Researcher: The starting design is an antibody Fv against a bacterial HTH arsR-type domain-containing protein.

The target sequence is: MRLKHFNVSFGEQVFKALGDESRIRILNLLQKNKEMCISDIEQVLDFTQTKTSRHLIYLKNSGLVSFRRVDNWVYYFLRDETADLLNQVFNYLEKDDVLIKDQNTYLVLYSNRELAVNKLHNRKWVAAP

The starting design is: VH: QVQLQESGPGLVKPSETLSLTCTVSGFSVKGYWLHWVRQAPGKGLEWLGVIFSKEIIYYNTPFTSRLTISVDTSKNQFSLKLSSVTAADTAVYYCAREEIHYFQHWGQGTLVTVSS VL: EIVLTQSPDFQSVTPKEKVTITCRASQSVGNNLHWYQQKPDQSPKLLIKHASTLQSGIPSRFSGSGSGTDFTLTINSLEAEDAATYYCQQDFFKSSTFGQGTKLEIK

A model of the two together, with the target as the first chain:
């Protein structure tokens, strides 16, 4: 169900959710890349499955994200009700090195969608020598 | 080789439904963001919408009430239906595959004329 | 919706000249801005992706620059084959949009 208005109660939930660096990094990727499965988020951010799942559950319960099932995969996306707010947040953070690096990592790892899915069996990033 | 090819009737009567199919080869329609774009004669490119798999669909706002995009994975095709057409819907219609936010692979385009 | 406004709409140019086309977004798109060339009766052809990355197979006389809201396509030494219409495009969040186009003709 889509929220019809943004009130103080919902606003409190949104600002609490934004009070965590890991959740900001997840939201940045979702804002820039439409929808991502949990494994994509894990790979780009180098988070554990437990850490990623915990933050996505928090974001879902806060009303910031939702998910849908596509074949055997669950894809997360931002809800419409906060899109304008999050656009402004990430405009203020536009030059942040961590967020820029996260998006560049996404572009490098997932330049071809089919190849990215095949790489999910190698979930851990291996540093170059 | 990645290829996309539009097909469908070149002539559609006003108030009827324009129906087009994009047949793809060299890749599966699953796992890609697949777009429809049109261009009226002498005019610019106009984005219509996108589909990912069968269930994730976004439409350009002016078209949300008239446009349906769908995928047939068994035929490796995706389709466009635009209802209640007028002469303003006369255009070359393109299908395109998104890589990461950009469209490298396009169909040839097919002209659809809306005329009595 | 993010509106992309190109300038100029039309330009008549002499071969070997430097050509600059601009694209302005109504809100920041970061580097999510891409440039296409379209010749009559042809599909659009990708030139520049992610604001400044030259697509494979595109001549080095083409370059792109900018970020956020202001972007530029440059053709450093125009050739006759570059007569075409040029479009910028973004694919931010839930929708994609194109600029209105810039037509280049050879004098």
């Amino acid at each position: 169900m889509r929220l019809k208005h943004f009130n103080v109660s919902f606003g409190e939930q949104v600002f609490k959710a934004l009070g965590d660096e890991s959740r900001i990094r997840i939201l940045n990727l979702l804002q820039k890349n439409k929808e991502m499965c949990i494994s994509d988020i894990e790979q780009v951010l180098d988070f554990t499955q437990t850490k990623t799942s915990r933050h996505l559950i928090y974001l879902k319960n806060s009303g910031l994200v939702s998910f849908r099932r596509v074949d055997n995969w669950v894809y997360y996306f931002l809800r419409d009700e906060t899109a304008d707010l999050l656009n402004q947040v990430f405009n203020y953070l536009e030059k942040d090195d961590v967020l820029i690096k996260d998006q560049n990592t996404y572009l490098v790892l997932y330049s071809n969608r089919e190849l990215a899915v095949n790489k999910l069996h190698n979930r851990k990033w291996v540093a170059a020598p | 080789q990645v290829q996309l090819q539009e097909s469908g009737p070149g002539l559609v009567k006003p108030s009827e439904t324009l129906s087009l199919t994009c047949t793809v080869s060299g890749f599966s329609v699953k796992g890609y963001w697949l777009h429809w774009v049109r261009q009226a004669p002498g005019k610019g490119l106009e984005w219509l919408g996108v589909i990912f798999s069968k269930e994730i669909i976004y439409y350009n706002t002016p078209f949300t009430s008239r446009l349906t995009i769908s995928v047939d994975t068994s035929k490796n095709q995706f389709s466009l239906k635009l209802s209640s057409v007028t002469a303003a819907d006369t255009a070359v219609y393109y299908c395109a595959r998104e890589e990461i936010h950009y469209f490298q692979h396009w169909g040839q385009g097919t002209l659809v004329t809306v005329s009595s | 919706e993010i509106v992309l406004t190109q300038s100029p709409d039309f330009q008549s140019v002499t071969p070997k000249e430097k050509v600059t086309i601009t694209c302005r977004a109504s809100q920041s798109v970061g580097n999510n801005l891409h440039w296409y060339q379209q010749k009559p009766d042809q599909s659009p052809k990708l030139l520049i992706k992610h604001a400044s990355t030259l697509q494979s197979g595109i001549p080095s006389r083409f370059s792109g620059s900018g970020s956020g809201t202001d972007f530029t396509l440059t053709i450093n030494s125009l050739e006759a084959e570059d007569a075409a219409t040029y479009y910028c495009q973004q694919d931010f969040f839930k929708s994609s949009t194109f600029g209105q186009g810039t037509k280049l003709e050879i004098k």

How does it sit on the target?

Modeller: All structures and binding outcomes here are computed predictions, and none is an experimental measurement. Numbering runs sequentially along each chain, and binder residues are marked VH or VL.

Target Lys34 forms salt bridges with VH Glu98 and VL Asp91, while VH Trp33 lies against it and neighbouring Glu35. In CDR-H2, VH Phe52 meets target Tyr75, VH Ile56 covers target Glu35, Arg68 and Val70, and VH Tyr58 hydrogen-bonds to that same Glu35. VH Ile100 and VL His50 rest on the target helix bearing Leu107, and VH His101 bonds to target Lys32 and Asn33. VL Phe92 and Phe93 gather at target Gln31. Further salt bridges join VL Lys94 to target Asp80 and VH Lys30 to target Asp71.

Researcher: What does VL p.Lys94Asn do in CDR-L3?

Modeller: The variant is predicted to bind far more weakly than the start, which remains the current lead. The lysine pairs with Asp80 in a target loop. Asparagine is shorter and uncharged, so losing that salt bridge is a likely cause, although the variant cannot be placed reliably enough to say what the asparagine touches.

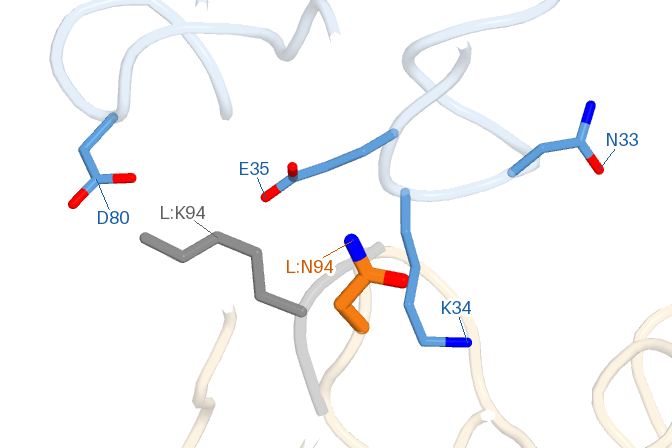
VL p.Lys94Asn is overlaid on the starting pose near target Lys34 and Asp80, with the old side chain gray, the new one orange and target residues blue. Only one of the repeated predictions is pictured each time, with dashes for its possible hydrogen bonds; some don't hold up in repeat predictions, and the text doesn't count them.

Researcher: What about VH p.Phe27Tyr/p.Ser28Val in CDR-H1?

Modeller: Computed binding goes down, and neither mutation is kept. Neither original residue has a steady contact with the target, and the variant's pose is uncertain, so the contacts do not explain the result. An added hydroxyl or a branched valine might alter the loop's shape, but that is conjecture.

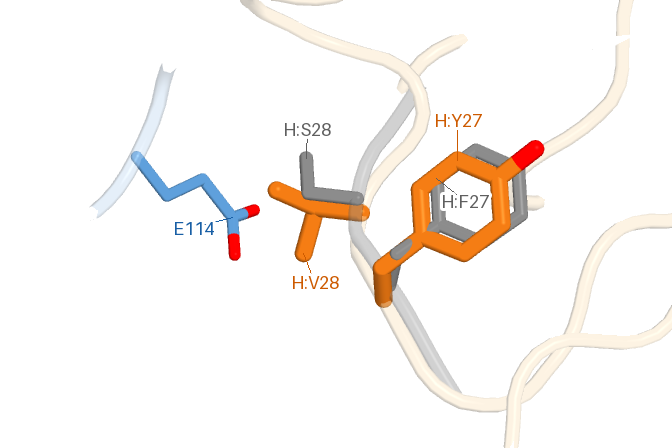
VH p.Phe27Tyr/p.Ser28Val is overlaid on the starting pose with target Glu114.

Researcher: How does VL p.Phe93Tyr/p.Lys94Ile compare?

Modeller: Its predicted affinity is much lower, so the start stays. VL Phe93 normally nestles against target Gln31, Leu78 and Ala83, a partly nonpolar patch that may not welcome tyrosine's hydroxyl. Isoleucine at VL 94 also removes the charge that pairs with target Asp80, as asparagine does. No dependable pose emerges, and the two effects cannot be separated.

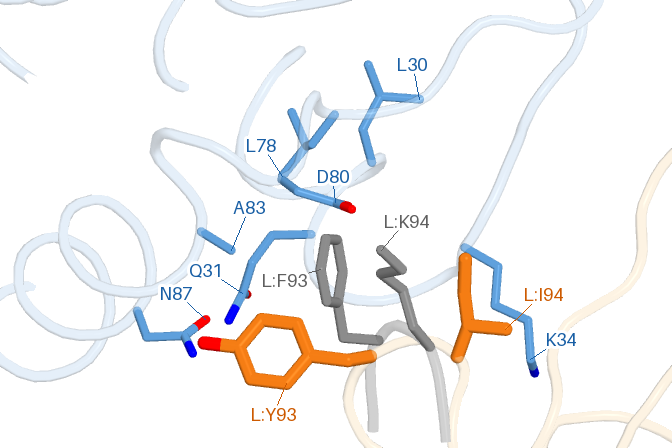
VL p.Phe93Tyr/p.Lys94Ile is overlaid on the starting pose beside target Gln31, Leu78, Asp80 and Ala83.

Researcher: And VH p.Glu55Arg in CDR-H2?

Modeller: Computed binding drops sharply, and the glutamate is retained. It only grazes target Arg68 and Val70 on a strand. Reversing its charge would put a positive group near that target arginine, so repulsion is plausible, though the variant's placement is too uncertain to confirm it. Even a residue with little direct contact can matter.

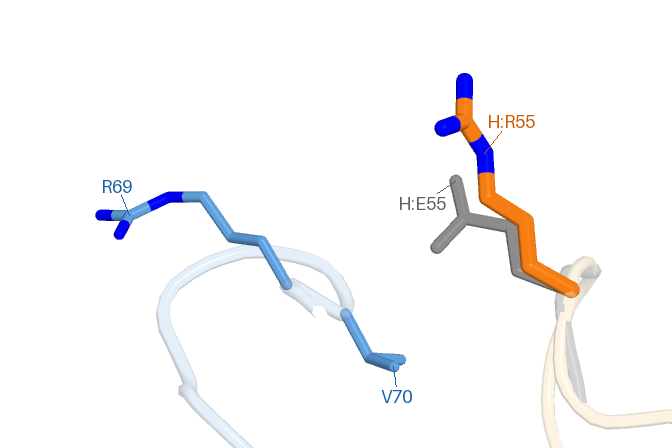
VH p.Glu55Arg is overlaid on the starting pose near target Arg69 and Val70.

Researcher: What happens with VL p.Phe93Ile?

Modeller: It is predicted to bind more weakly, and the current lead is unchanged. Isoleucine is still hydrophobic, but it replaces a broad, flat ring with a smaller, branched group. Its own contacts are unresolved. The inference is that the patch formed by target Gln31, Leu78 and Ala83 depends on size and shape as well as nonpolar character.

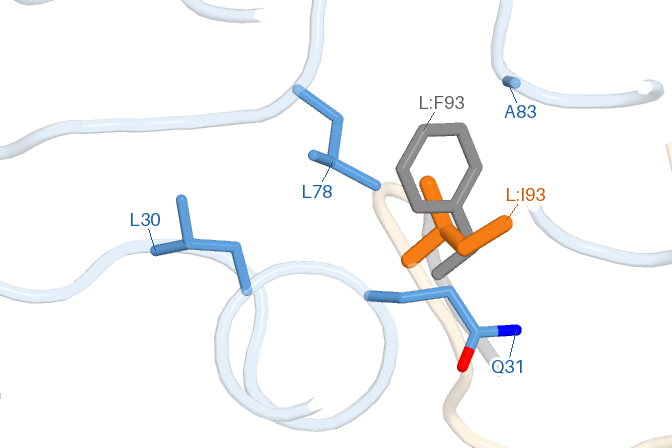
VL p.Phe93Ile is shown with target Leu30, Gln31, Leu78 and Ala83.

Researcher: How does VH p.Ile100Val/VL p.Ser28Leu fare, in CDR-H3 and CDR-L1?

Modeller: Predicted affinity is higher, and this variant becomes the current lead. At VH 100, isoleucine touches target Leu107, Tyr110 and Ser111, whereas the smaller valine sits against Tyr106, Leu107 and Tyr110 of the same helix. At VL 28, serine scarcely reaches target Asn91 and Glu94, while the longer leucine lies against both.

Elsewhere, VH Tyr58 gains contact with target Lys34, VL Phe92 meets target Lys32, and VL Lys94 adds a hydrogen bond to the backbone of target Leu78. This suggests a closer overall fit, but neither mutation can take the credit alone.

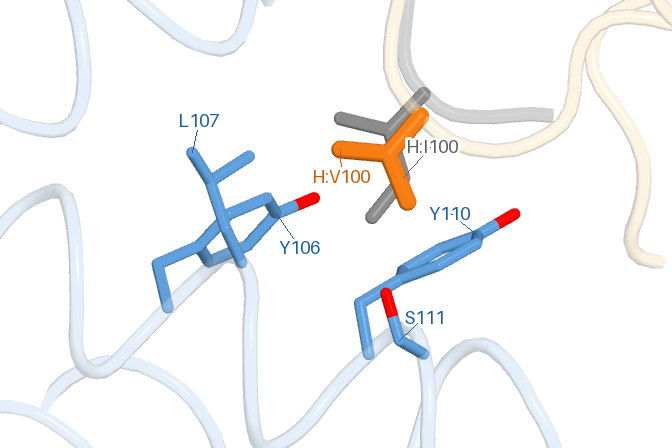
VH p.Ile100Val is shown with target Tyr106, Leu107, Tyr110 and Ser111.

Researcher: On that background, what does VH p.Phe52Tyr do?

Modeller: The variant is predicted to bind far more weakly and is set aside. In the current lead, this CDR-H2 ring rests against target Tyr75 and Val117. Tyrosine adds only a hydroxyl, which may lack room or a hydrogen-bonding partner in this particular arrangement. Without a trustworthy pose, that remains tentative.

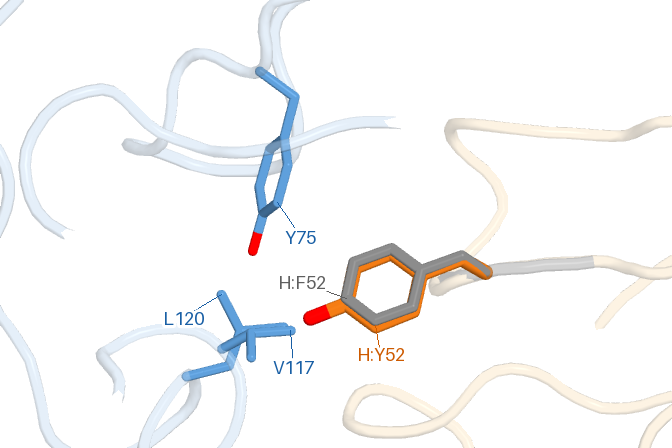
VH p.Phe52Tyr is overlaid on the earlier design's pose near target Tyr75, Val117 and Leu120.

Researcher: What about VH p.Ser28Asp?

Modeller: Computed binding is about the same, so the serine stays. It just brushes target His121, and the aspartate finds no lasting partner. Over in the other chain, VL Phe93 trades contact with target Leu78 for Asn87. A negative charge at this edge of CDR-H1 seems tolerated without adding anything.

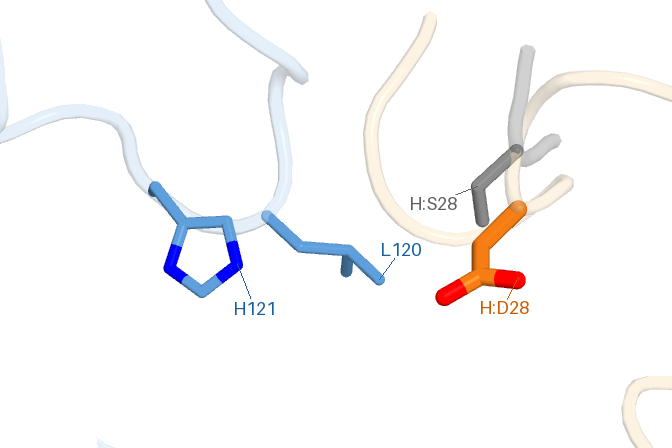
VH p.Ser28Asp is shown with target Leu120 and His121.

Researcher: And VH p.His101Leu/VL p.Phe93His?

Modeller: Predicted affinity is far lower, and both are discarded. In CDR-H3, VH His101 hydrogen-bonds to the backbone of target Lys32 and to Asn33, which it also leans against. A leucine side chain cannot make those bonds. VL Phe93 has a backbone-to-backbone hydrogen bond with target Gln31 alongside its usual packing, and histidine offers that patch a smaller, more polar ring. Either mismatch could be responsible, and the variant has no reliable pose to help decide.

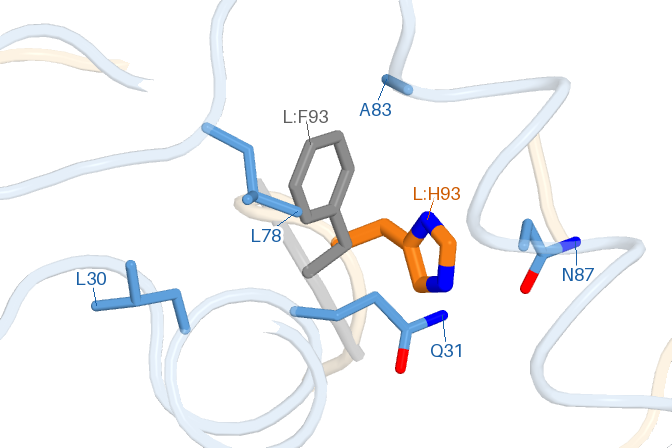
VL p.Phe93His is overlaid on the earlier design's pose beside target Gln31, Leu78, Ala83 and Asn87.

Researcher: What comes of VH p.Gly31Asp/p.Glu99Ser?

Modeller: Predicted affinity is essentially unchanged, and the current lead stands. In CDR-H1, VH Gly31 only skims target Val117 and Leu120. Aspartate there lies against Val117, hydrogen-bonds to target His121 and uses its backbone to bond to target Arg113, which VH Tyr32 now touches too.

Meanwhile, serine at VH 99 in CDR-H3 loses the hydrogen bond from the glutamate's backbone to target Tyr110, and VH Glu55 loses contact with target Val70. The gains and losses may cancel, although neither mutation is seen alone.

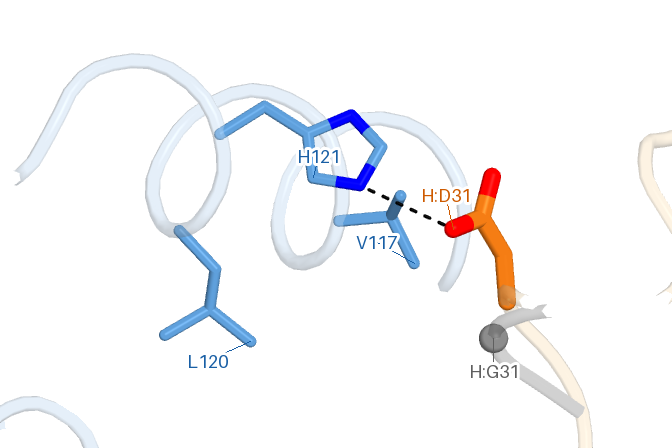
VH p.Gly31Asp is shown with target Val117, Leu120 and His121.

Researcher: How does VL p.His50Met in CDR-L2 compare?

Modeller: Computed binding goes down steeply, so the histidine is kept. Its ring rests on target Leu107. Methionine might seem a natural partner for leucine, but the variant has no convincing placement. Perhaps a compact, rigid ring fits here better than a flexible chain, though the contact alone does not explain so large a loss.

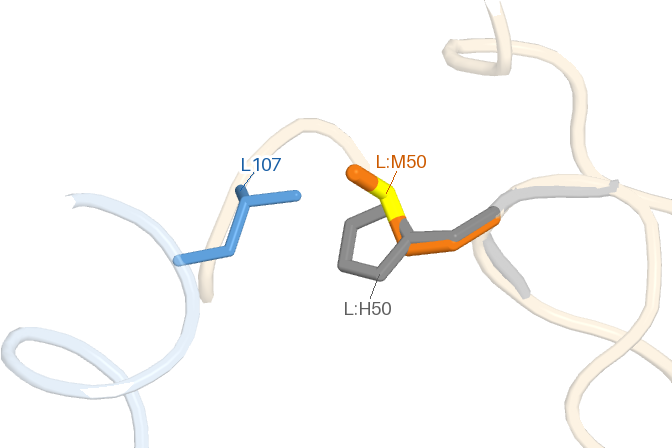
VL p.His50Met is overlaid on the earlier design's pose next to target Leu107.

Researcher: What does VH p.Gly31Leu do?

Modeller: It is predicted to bind much more tightly and becomes the current lead. Where glycine hardly reaches target Val117 and Leu120, leucine settles against Glu114 and Val117 on a helical stretch, and its backbone hydrogen-bonds to target Arg113. Its neighbours join in: the backbone of VH Ser28 bonds to target Glu114, and VH Tyr32 lies against target Arg113 and Glu114.

As the only mutation, it accounts for the gain. Leucine probably fills space that glycine leaves empty and may steady the loop. The aspartate variant also reaches target Arg113 and Val117 but gains no contact with Glu114, possibly because like charges repel.

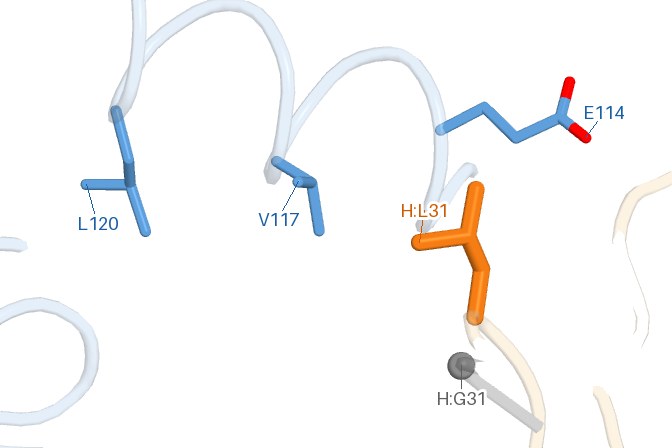
VH p.Gly31Leu is shown with target Glu114, Val117 and Leu120.

Researcher: What about VH p.Ile56Thr/VL p.Asp91Ser?

Modeller: Predicted affinity is much lower, and neither is carried forward. VH Ile56 spreads across target Glu35, Arg68, Val70 and Tyr75, while the smaller, polar threonine exchanges that packing for a hydrogen bond to Arg68. In CDR-L3, serine at VL 91 gives up the salt bridge to target Lys34 and keeps only a glancing contact. Both losses plausibly matter, but their shares are unknown.

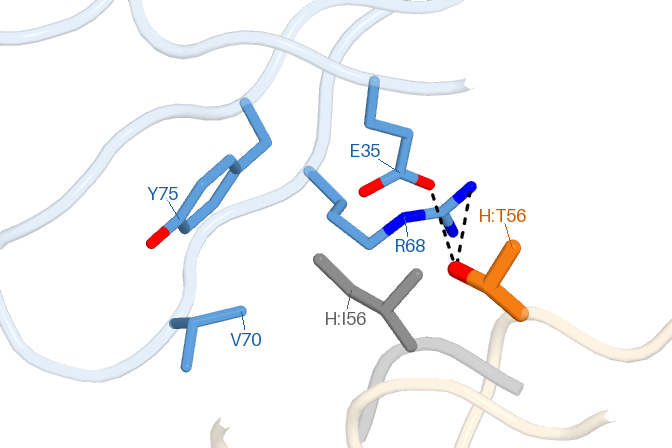
VH p.Ile56Thr is shown with target Glu35, Arg68, Val70 and Tyr75.

Researcher: How does VH p.Phe52Tyr/VL p.Leu28Ser fare?

Modeller: Computed binding stays roughly level, so the current lead holds. VH Phe52 now lies against target Tyr75 and Arg113, and tyrosine keeps both contacts while adding a hydrogen bond to Arg113. At VL 28, serine replaces leucine's packing against target Asn91 and Glu94 with a hydrogen bond to Glu94. VH Ser28 loses its backbone bond to target Glu114, and VH Trp33 its contact with target Glu35.

The same tyrosine is very costly in the design with VH Gly31. With VH Leu31 present, target Arg113 may be positioned to satisfy the hydroxyl, though the accompanying VL mutation prevents a clean comparison.

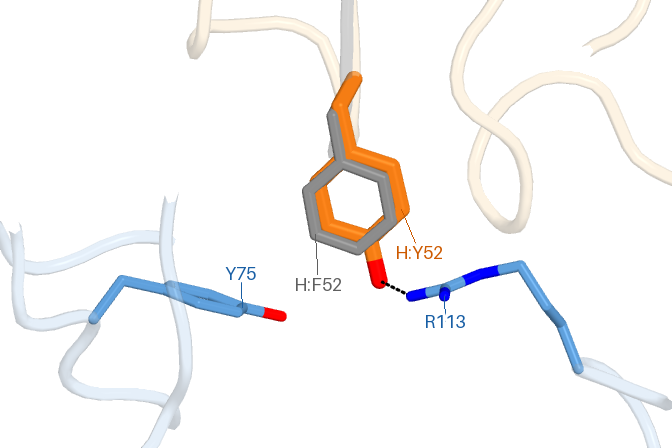
VH p.Phe52Tyr is shown with target Tyr75 and Arg113.

Researcher: And VH p.Phe52Leu?

Modeller: That variant is predicted to bind more weakly, so phenylalanine remains. Leucine still meets target Tyr75 but no longer reaches Arg113. An aromatic face can lie favorably against arginine, and the smaller aliphatic side chain apparently cannot span both partners.

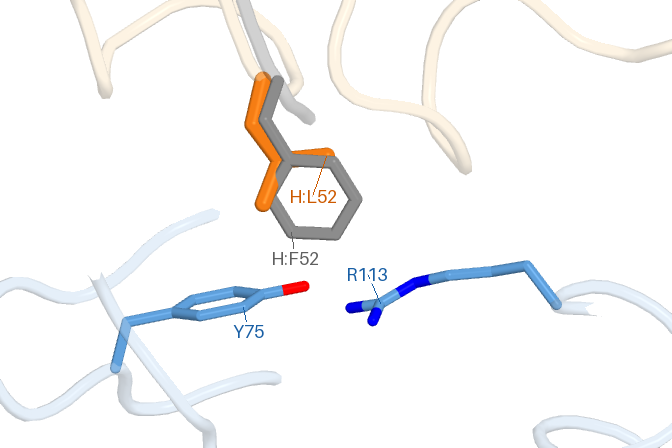
VH p.Phe52Leu is shown with target Tyr75 and Arg113.

Researcher: What happens with VH p.Val100Trp/VL p.Phe93Pro?

Modeller: Computed binding falls a long way, and the variant is dropped. VH Val100 fits against target Tyr106, Leu107 and Tyr110, where tryptophan may be too bulky. Proline at VL 93 removes the ring covering target Gln31, Leu78 and Ala83 and restricts the loop's backbone. The new pose is unresolved, so either or both could be the cause.

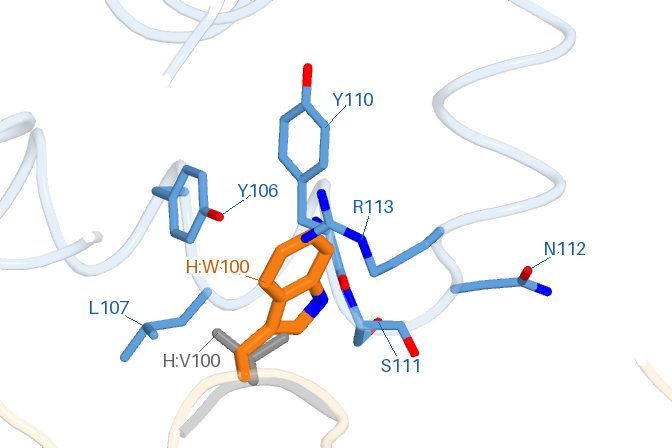
VH p.Val100Trp is overlaid on the earlier design's pose near target Tyr106, Leu107, Tyr110 and Ser111.

Researcher: Which design comes out best overall?

Modeller: The one carrying VH p.Gly31Leu/VH p.Ile100Val/VL p.Ser28Leu. It is predicted to bind far more tightly than the start, with moderate confidence in its modelled interface.

Its sequence is: VH: QVQLQESGPGLVKPSETLSLTCTVSGFSVKLYWLHWVRQAPGKGLEWLGVIFSKEIIYYNTPFTSRLTISVDTSKNQFSLKLSSVTAADTAVYYCAREEVHYFQHWGQGTLVTVSS VL: EIVLTQSPDFQSVTPKEKVTITCRASQLVGNNLHWYQQKPDQSPKLLIKHASTLQSGIPSRFSGSGSGTDFTLTINSLEAEDAATYYCQQDFFKSSTFGQGTKLEIK

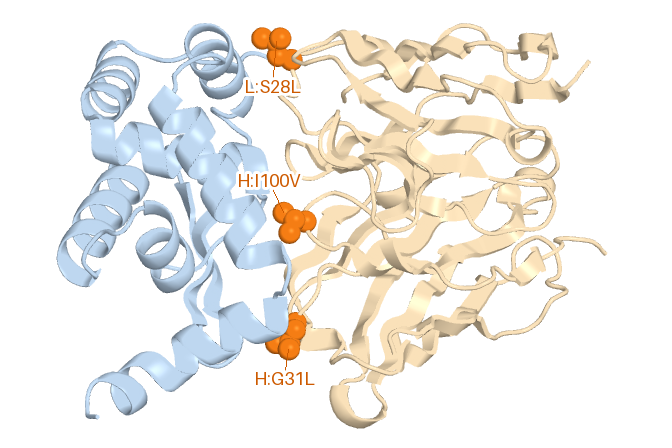
The whole final complex is shown with the target pale blue, the binder pale orange and the side chains that differ from the start as orange spheres.

Researcher: What does this target want from a binder?

Modeller: The predictions favor complementary charges at the target's loops: acidic VH Glu98 and VL Asp91 around target Lys34, and basic VL Lys94 at target Asp80. Nearby, VH His101 and Tyr58 supply hydrogen bonds.

They also favor nonpolar side chains of the right shape. The clearest gain is leucine at VH 31, against target Glu114 and Val117. Valine at VH 100, on the target's Leu107 helix, and leucine at VL 28, by target Asn91, are favored as a pair. Rings are preferred at VH 52 by target Tyr75, at VL 93 by target Leu78 and at VL 50 by target Leu107, while isoleucine at VH 56 covers the target's strands.

The predictions argue against removing the charge at VL 94, putting arginine at VH 55 or replacing those rings with aliphatic chains. Tyrosine at VH 52 appears to depend on its surroundings. Tryptophan at VH 100, leucine at VH 101, threonine at VH 56 and serine at VL 91 also look best avoided, though that evidence comes only from paired mutations.